# A minibinder helix against a bacterial nuclear transport factor 2 family protein

The site on this bacterial nuclear transport factor 2 family protein mixes nonpolar side chains with exposed carboxylates. A binder must cover the former without stranding the latter away from water or a polar partner. All structures and binding outcomes described here come from prediction, with none measured.

Target sequence: MSTEDVVNHHLALFGAGDVDATMEDYTDDSVLILPDATLTGLSTIRAAFTDFYEGLFKPGTYEFTMDRTEVSGDTGYILWHSTNLGADVKLGTDTFVIRDGKIVVQTFAALIEEK

Starting design: QTIELRLTETPNGKTFRAPVGGYTLEVYREGDEIVAVLRPDDPDDDPPLTIWDRMMIRIKIRIAAAELEKEQ

In silico complex, binder last:
């Protein structure tokens, strides 16, 4: 799968809230970098997506809008925003580094305005 | 902050500790239960937790609980 294909696959699975499928795009060497934490490996990254899909990004409870997508070599970049229960993500951004069809590095940051 | 989930061994067992939002999260086993406690870093202060903070607390508890189940 190309870099663009992996990023689009991840976004589709995120919208579906499917943890098991989401984790197929990661490896035990993958790193998810958040503003205040770095999660390494399948177990800790799964914990993050499990909470996302049970809470702020529970399928059917939010509206997601893609503002920008860029792909350069093995790197994917997105800017987005969302309207969620009890909060708005005024600016969300992810960067993906793809290797051998897997997400080996992801950054995720969000500017959240609570209602 | 996988490294911020620090395992502390005492005579009575293991405790994971992590900072979050002006608090220290402690997670440990007590009997057959996993216990999570949130202690203010300043005992005279009780700052509000953001949605992000509460999300990170739940994630860190889930990670710590999984590690504690391996030790049983």
């Amino acid at each position: 799968m190309s870099t663009e294909d992996v990023v689009n696959h991840h976004l589709a699975l995120f919208g579906a809230g499917d943890v098991d499928a989401t984790m197929e795009d990661y490896t035990d060497d993958s790193v998810l970098i958040l503003p205040d934490a770095t999660l390494t490996g399948l177990s800790t990254i799964r914990a993050a997506f499990t909470d996302f899909y049970e809470g702020l990004f529970k399928p059917g409870t939010y509206e997601f809008t893609m503002d920008r997508t860029e792909v350069s070599g093995d790197t994917g970049y997105i800017l987005w925003h969302s309207t969620n229960l009890g909060a708005d993500v005024k600016l969300g951004t992810d960067t993906f580094v793809i290797r051998d069809g897997k997400i080996v590095v992801q950054t995720f940051a969000a500017l959240i305005e609570e209602k | 902050q996988t490294i911020e989930l620090r395992l502390t061994e005492t005579p009575n067992g293991k405790t994971f500790r992590a900072p979050v939002g002006g608090y220290t999260l402690e997670v440990y086993r007590e009997g057959d239960e996993i216990v999570a406690v949130l202690r203010p870093d300043d005992p005279d202060d009780d700052p509000p937790l953001t949605i992000w903070d509460r999300m990170m607390i739940r994630i860190k508890i889930r990670i710590a609980a999984a590690e504690l189940e391996k030790e049983q």

The 72-residue binder engages the target through its helix. Near the start of that helix, Ile51 and Arg54 meet target Glu114, while Trp52 lies against target Leu34, Pro35, Asp36 and Phe108. Met55 contacts target Phe52, and Met56 contacts target Leu34. Farther along, Arg58, Ile59, Arg62 and Ile63 face a helical stretch of the target running from Thr44 to Glu54. Mutations always refer to the binder, and the starting design is the first running best.

## The face opposite the target helix

Applied to the running best, E4P+M55K+R58M+R62L is predicted to disfavor binding strongly. The mutant has no reliable bound pose. It gives up the salt bridges from Arg58 to target Asp51 and from Arg62 to target Glu54, and puts a charge where Met55 meets target Phe52. Any of these could be costly, whereas Glu4 has no stable contact to lose.

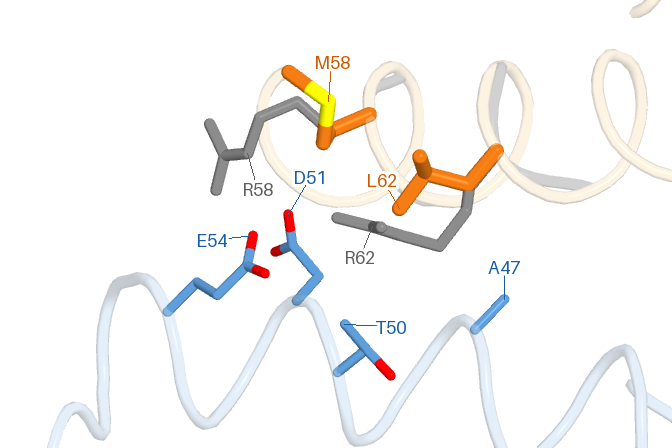
R62L and R58M, overlaid on the earlier pose near target Ala47, Thr50, Asp51 and Glu54, with old side chains gray, new ones orange and target residues blue. Throughout, dashed lines are the polar contacts of just the one model drawn; the discussion ignores those that don't recur across predictions.

The model says I51R+M55L+R58D+I59Q greatly weakens the interface. No dependable placement emerges, so the explanation rests on the old contacts. Asp58 would face target Asp51 with a like charge, and Gln59 would bring a polar amide to target Ala47 and Ala48, which isoleucine covers with hydrocarbon.

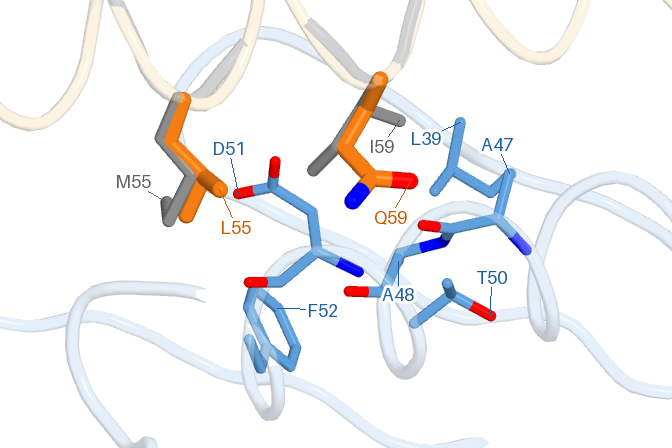
I59Q and M55L, overlaid on the earlier pose near target Ala47, Ala48, Asp51 and Phe52.

The I51T+R54A+R58Y+I59E mutant is predicted to bind far less strongly than the running best. Its position on the target is unresolved. The salt bridges to target Glu114 and Asp51 both lose their arginines, and Glu59 would add a carboxylate beside Asp51, a plausible source of repulsion.

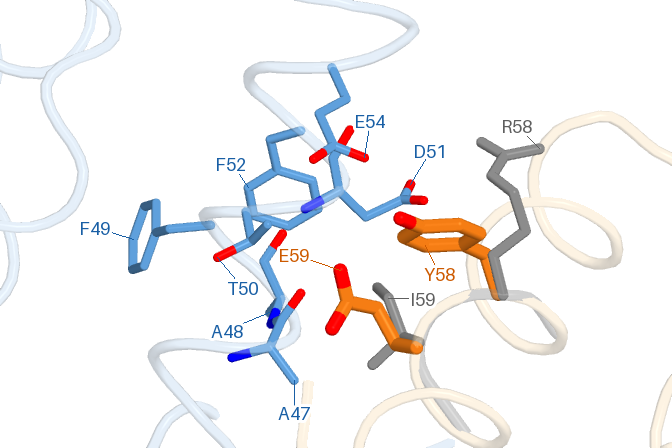
I59E and R58Y, overlaid on the earlier pose near target Ala47, Ala48 and Asp51.

M55Q+R58F+I59V+I63L disfavors binding in the prediction, though the mutant keeps a defined pose. Gln55 stays against target Phe52 and hydrogen-bonds to the backbone of target Asp51 and Leu56. Phe58 rests on Asp51 but cannot pair with its charge, Val59 no longer reaches target Ala47, and Leu63 preserves the contacts of isoleucine. Gains elsewhere, including a salt bridge from binder Lys60 to target Asp36, apparently fail to cover the losses.

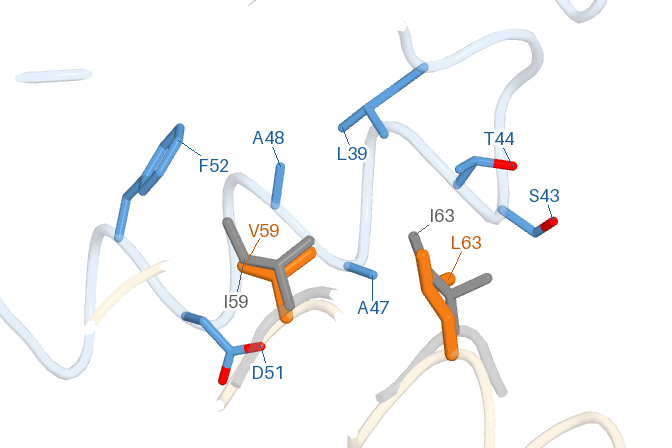
I59V and I63L beside target Thr44, Ala47, Ala48 and Asp51.

According to the model, Q1N+R54L+M56V+R62A weakens the interface severely. No convincing complex forms. Gln1 only grazes the target, so the likelier causes are the lost salt bridges to target Glu114 and Glu54 and the shorter reach of Val56 toward target Leu34.

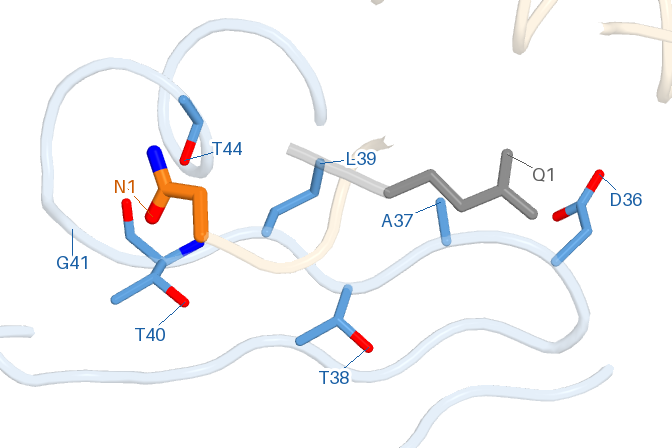
Q1N, overlaid on the earlier pose near target Asp36, Ala37, Thr38 and Leu39.

For Q1G+T2N+M55R+I63Y, predicted binding is much weaker than for the running best. The binding geometry is uncertain. The two N-terminal residues contribute little contact to begin with. Arg55 would place a charge against target Phe52, and Tyr63 may be too bulky for the spot isoleucine fills over target Thr44 and Ala47.

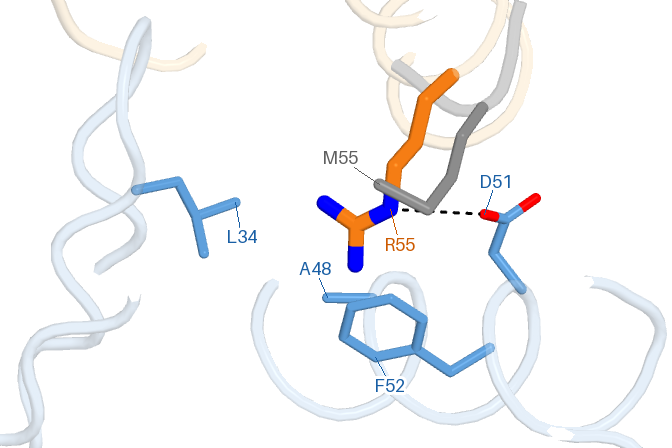
M55R beside target Leu34, Ala48, Asp51 and Phe52.

Applied to the running best, R58H+I59V+R62K+I63T is expected to disfavor binding heavily. Although these mutations look mild, no trustworthy pose remains. Histidine is short and mostly neutral, a poor substitute opposite target Asp51, and lysine lacks the broad guanidinium that Arg62 offers target Glu54. Val59 and Thr63 also trim the nonpolar cover over target Ala47.

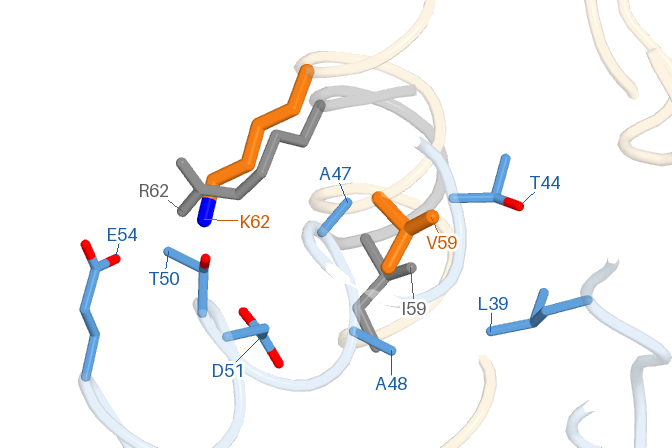
I59V and R62K beside target Ala47, Ala48, Thr50, Asp51 and Glu54.

The model has E4R+R54Y+R58K+I63V weakening the interface sharply. It cannot place this mutant with assurance. Lys58 conserves the charge opposite target Asp51, but Tyr54 removes the one opposite target Glu114, and Val63 offers less surface to target Thr44 and Ala47. Whether lysine alone would serve is left open.

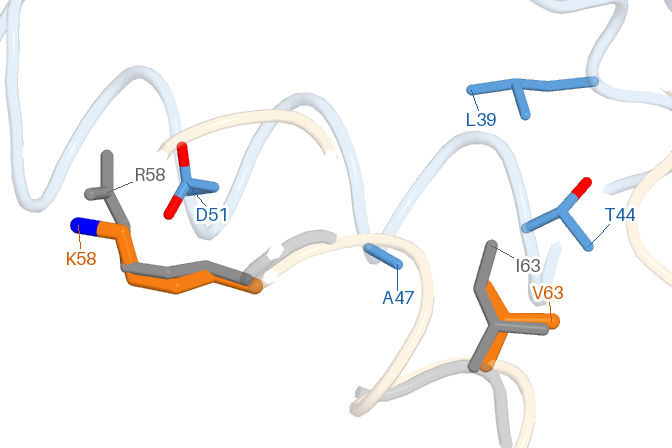
I63V and R58K beside target Thr44, Ala47 and Asp51.

The Q1I+I59V+R62Q+I63V mutant is computed to bind much less strongly than the running best. Here the new contacts can be read. Ile1 has no lasting contact, and Val59 keeps all the partners of isoleucine. Gln62 retains target Ala47 but loses Thr50 and the salt bridge to Glu54, while Val63 touches only target Thr44. The damage therefore seems to lie at the far end of the binder helix.

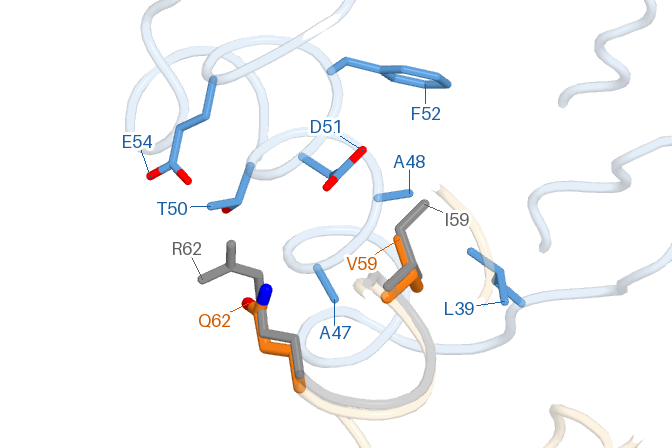
I59V and R62Q beside target Ala47, Ala48, Thr50, Asp51 and Glu54.

## The start of the helix and the supporting scaffold

I3V+R6V+P19E+I51L is predicted to favor binding, and this mutant becomes the running best. Leu51 keeps the packing and backbone hydrogen bond to target Glu114 and additionally reaches target Leu56. Moving the branch point farther from the backbone may suit this nonpolar neighbor, and leucine also fits a helix well. The other three positions have no persistent target contact before or after, but indirect effects cannot be excluded. All four mutations carry forward.

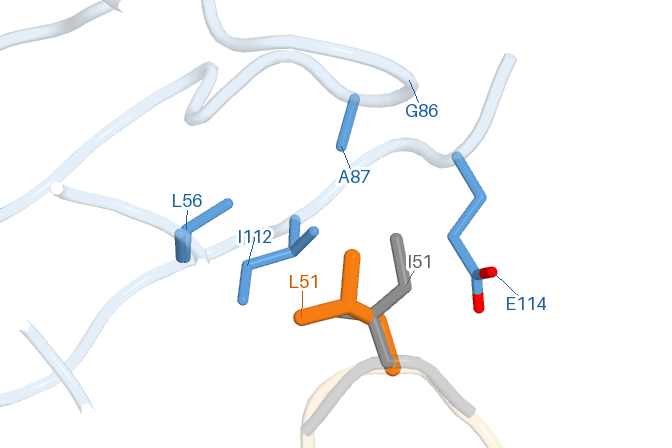
I51L beside target Leu56, Ala87, Ile112 and Glu114.

The model says T2S+N12R+T15V+R29M leaves the interface about as strong as before. Ser2 brushes target Asp36 and Ala37, much as threonine brushes Asp36, and the other positions remain out of steady contact. The running best is unchanged.

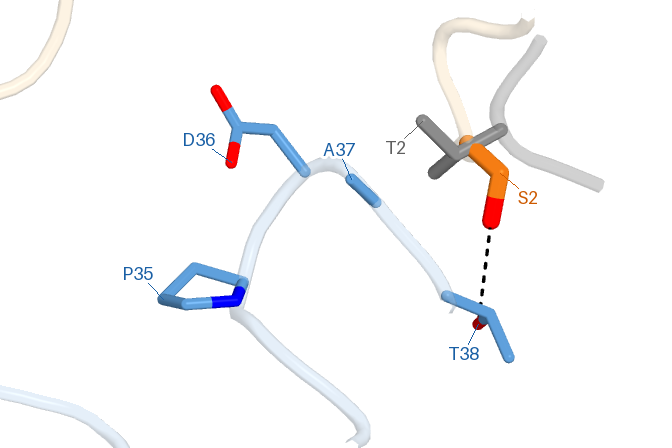
T2S beside target Pro35, Asp36, Ala37 and Thr38.

With E4Q+L51A+R58K+I59M, the mutant is expected to bind far less strongly than the running best. No credible pose results. Ala51 is probably too short to reach target Leu56, and Lys58 and Met59 alter both side chains that lie on target Asp51. Glu4, which contacts target Ala37 in the running best, changes too, so the cause cannot be narrowed down.

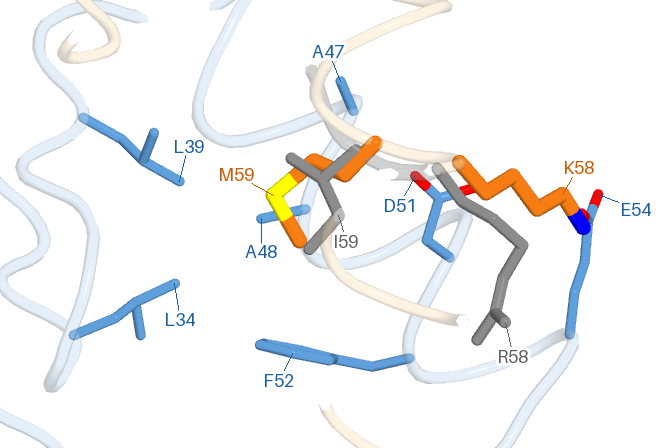
I59M and R58K beside target Ala47, Ala48 and Asp51.

Applied to the running best, T50D+L51S+W52T+R54N strongly disfavors predicted binding. The mutant finds no secure placement. Threonine cannot span target Leu34, Pro35 and Phe108 as the indole of Trp52 does, and Ser51 offers little to target Leu56. Target Glu114 would also lose its arginine partner and gain an acidic neighbor in binder Asp50.

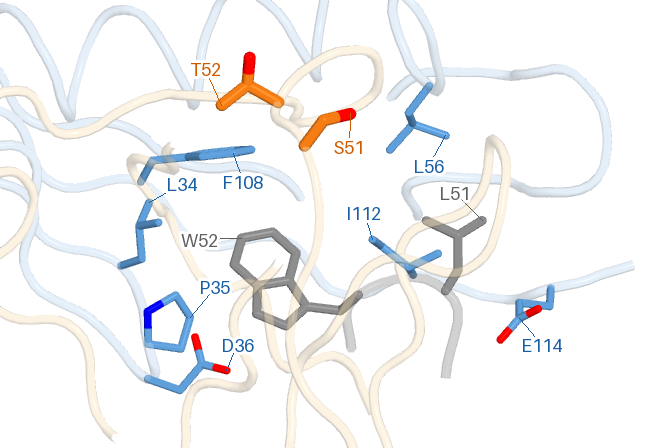
W52T and L51S, overlaid on the earlier pose near target Leu34, Pro35, Asp36, Leu56, Phe108 and Glu114.

In the model, T15I+V35I+T50S+E71Q leaves the interface essentially intact. Binder position 50 makes only glancing contact with target Glu114 as either threonine or serine, and the other three positions have no stable target partner. These mutations are not carried forward.

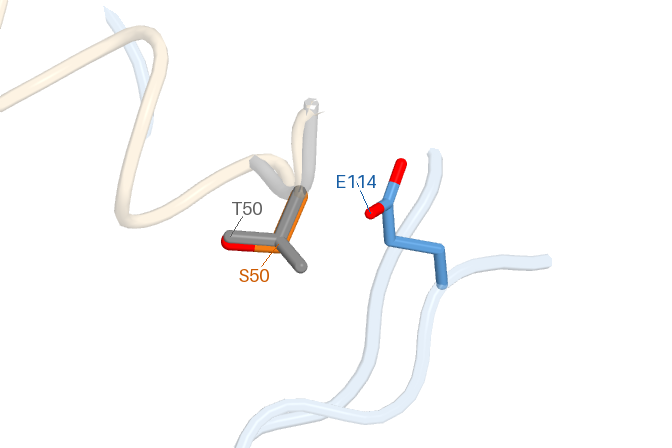
T50S beside target Glu114.

## The target surface around Leu34 and Asp36

The E4Y+W52V+M56Y+R62Y mutant is predicted to bind much less strongly than the running best. Its pose is undetermined. Val52 has neither the area of the indole nor its hydrogen-bond donor for target Asp36. Tyr56 may crowd target Leu34, and Tyr62 cannot form the salt bridge to target Glu54. Aromatic rings added at other positions do not make up for these changes.

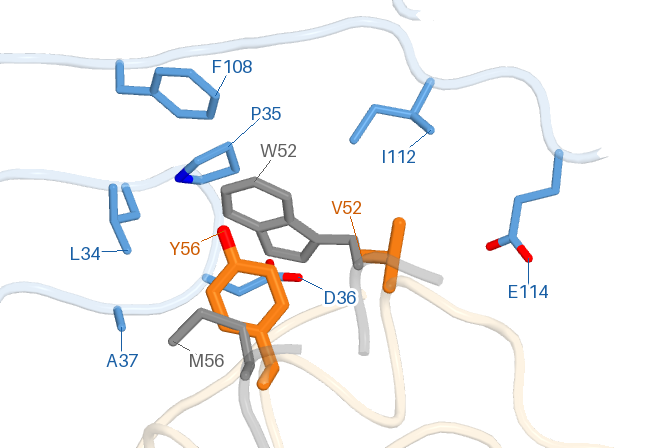
W52V and M56Y beside target Leu34, Pro35, Asp36 and Phe108.

T2L+L51F+W52Y+R58N is computed to disfavor binding strongly. Tyr52 keeps target Pro35 and Phe108 and hydrogen-bonds to the backbone of target Ala110, but loses Leu34 and the bond to Asp36. Phe51 holds target Leu56 and trades Glu114 for Ile112. Asn58 reduces the salt bridge with target Asp51 to a hydrogen bond, and Leu2 is peripheral. Binder Met56 also moves from target Leu34 to Ala37, and Ile59 leaves target Asp51, suggesting that the helix sits differently.

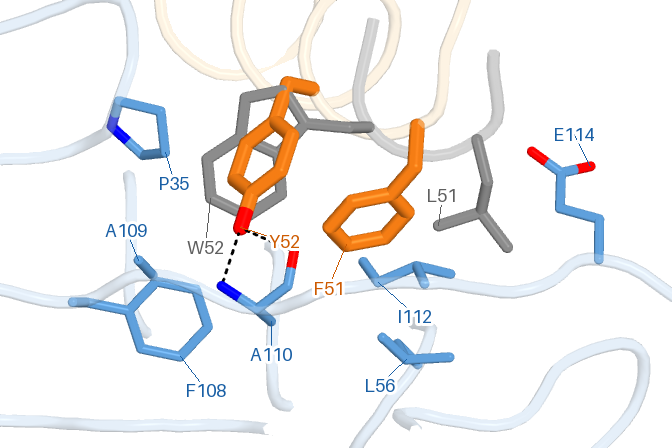
W52Y and L51F beside target Pro35, Leu56, Phe108, Ala110, Ile112 and Glu114.

The model says V3I+T15V+Y28W+K60F strengthens the interface, making this mutant the running best. Lys60 has no steady partner, whereas Phe60 lies on target Ala37 and Leu39, plausibly extending the nonpolar interface. Ile3 packs against target Asp36 and forms a backbone-to-backbone hydrogen bond with it. The same isoleucine makes no stable contact in the starting design, so its role appears to depend on context. Val15 and Trp28 have no steady target contact, and no single mutation can be credited.

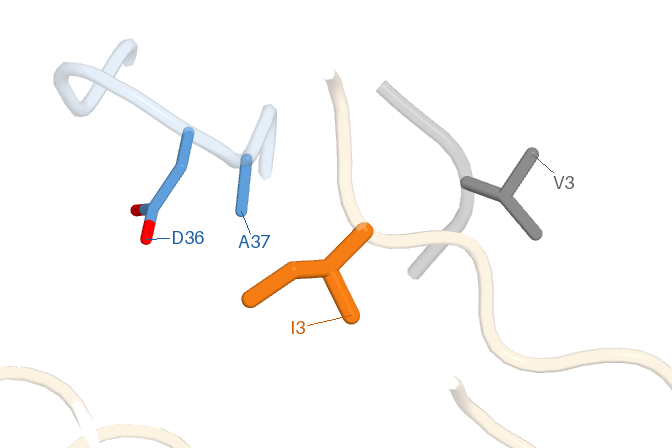
V3I beside target Asp36 and Ala37.

## What the target asks of a binder

This last mutant is the overall best, with a confidently modelled interface and far stronger predicted binding than the starting design. Position 3 has returned to isoleucine, so the net change is R6V+T15V+P19E+Y28W+I51L+K60F.

Final design: QTIELVLTETPNGKVFRAEVGGYTLEVWREGDEIVAVLRPDDPDDDPPLTLWDRMMIRIFIRIAAAELEKEQ

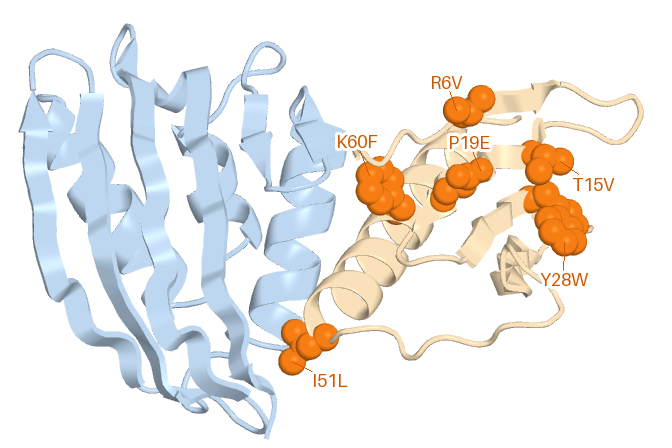
The final complex, with the target pale blue, the binder pale orange and side chains that differ from the start as orange spheres.

The predictions favor a helix with a nonpolar contact face bordered by arginines. Trp52 covers target Leu34, Pro35 and Phe108 while hydrogen-bonding to Asp36. Met55 and Met56 supply flexible nonpolar chains for target Phe52 and Leu34, and Ile59 and Ile63 cover target Thr44, Ala47 and Ala48. Arg54, Arg58 and Arg62 pair with target Glu114, Asp51 and Glu54, respectively. At the margins, the favored design adds Leu51 against target Leu56, Phe60 against target Ala37 and Leu39, and Ile3 alongside target Asp36.

The predictions argue against removing the arginines, placing acids opposite target Asp51, replacing the tryptophan, or making the nonpolar positions smaller or charged. Because every mutant combines several mutations, these preferences are inferences from groups of changes. Both predicted gains leave the central contact residues in place and add packing at their edges.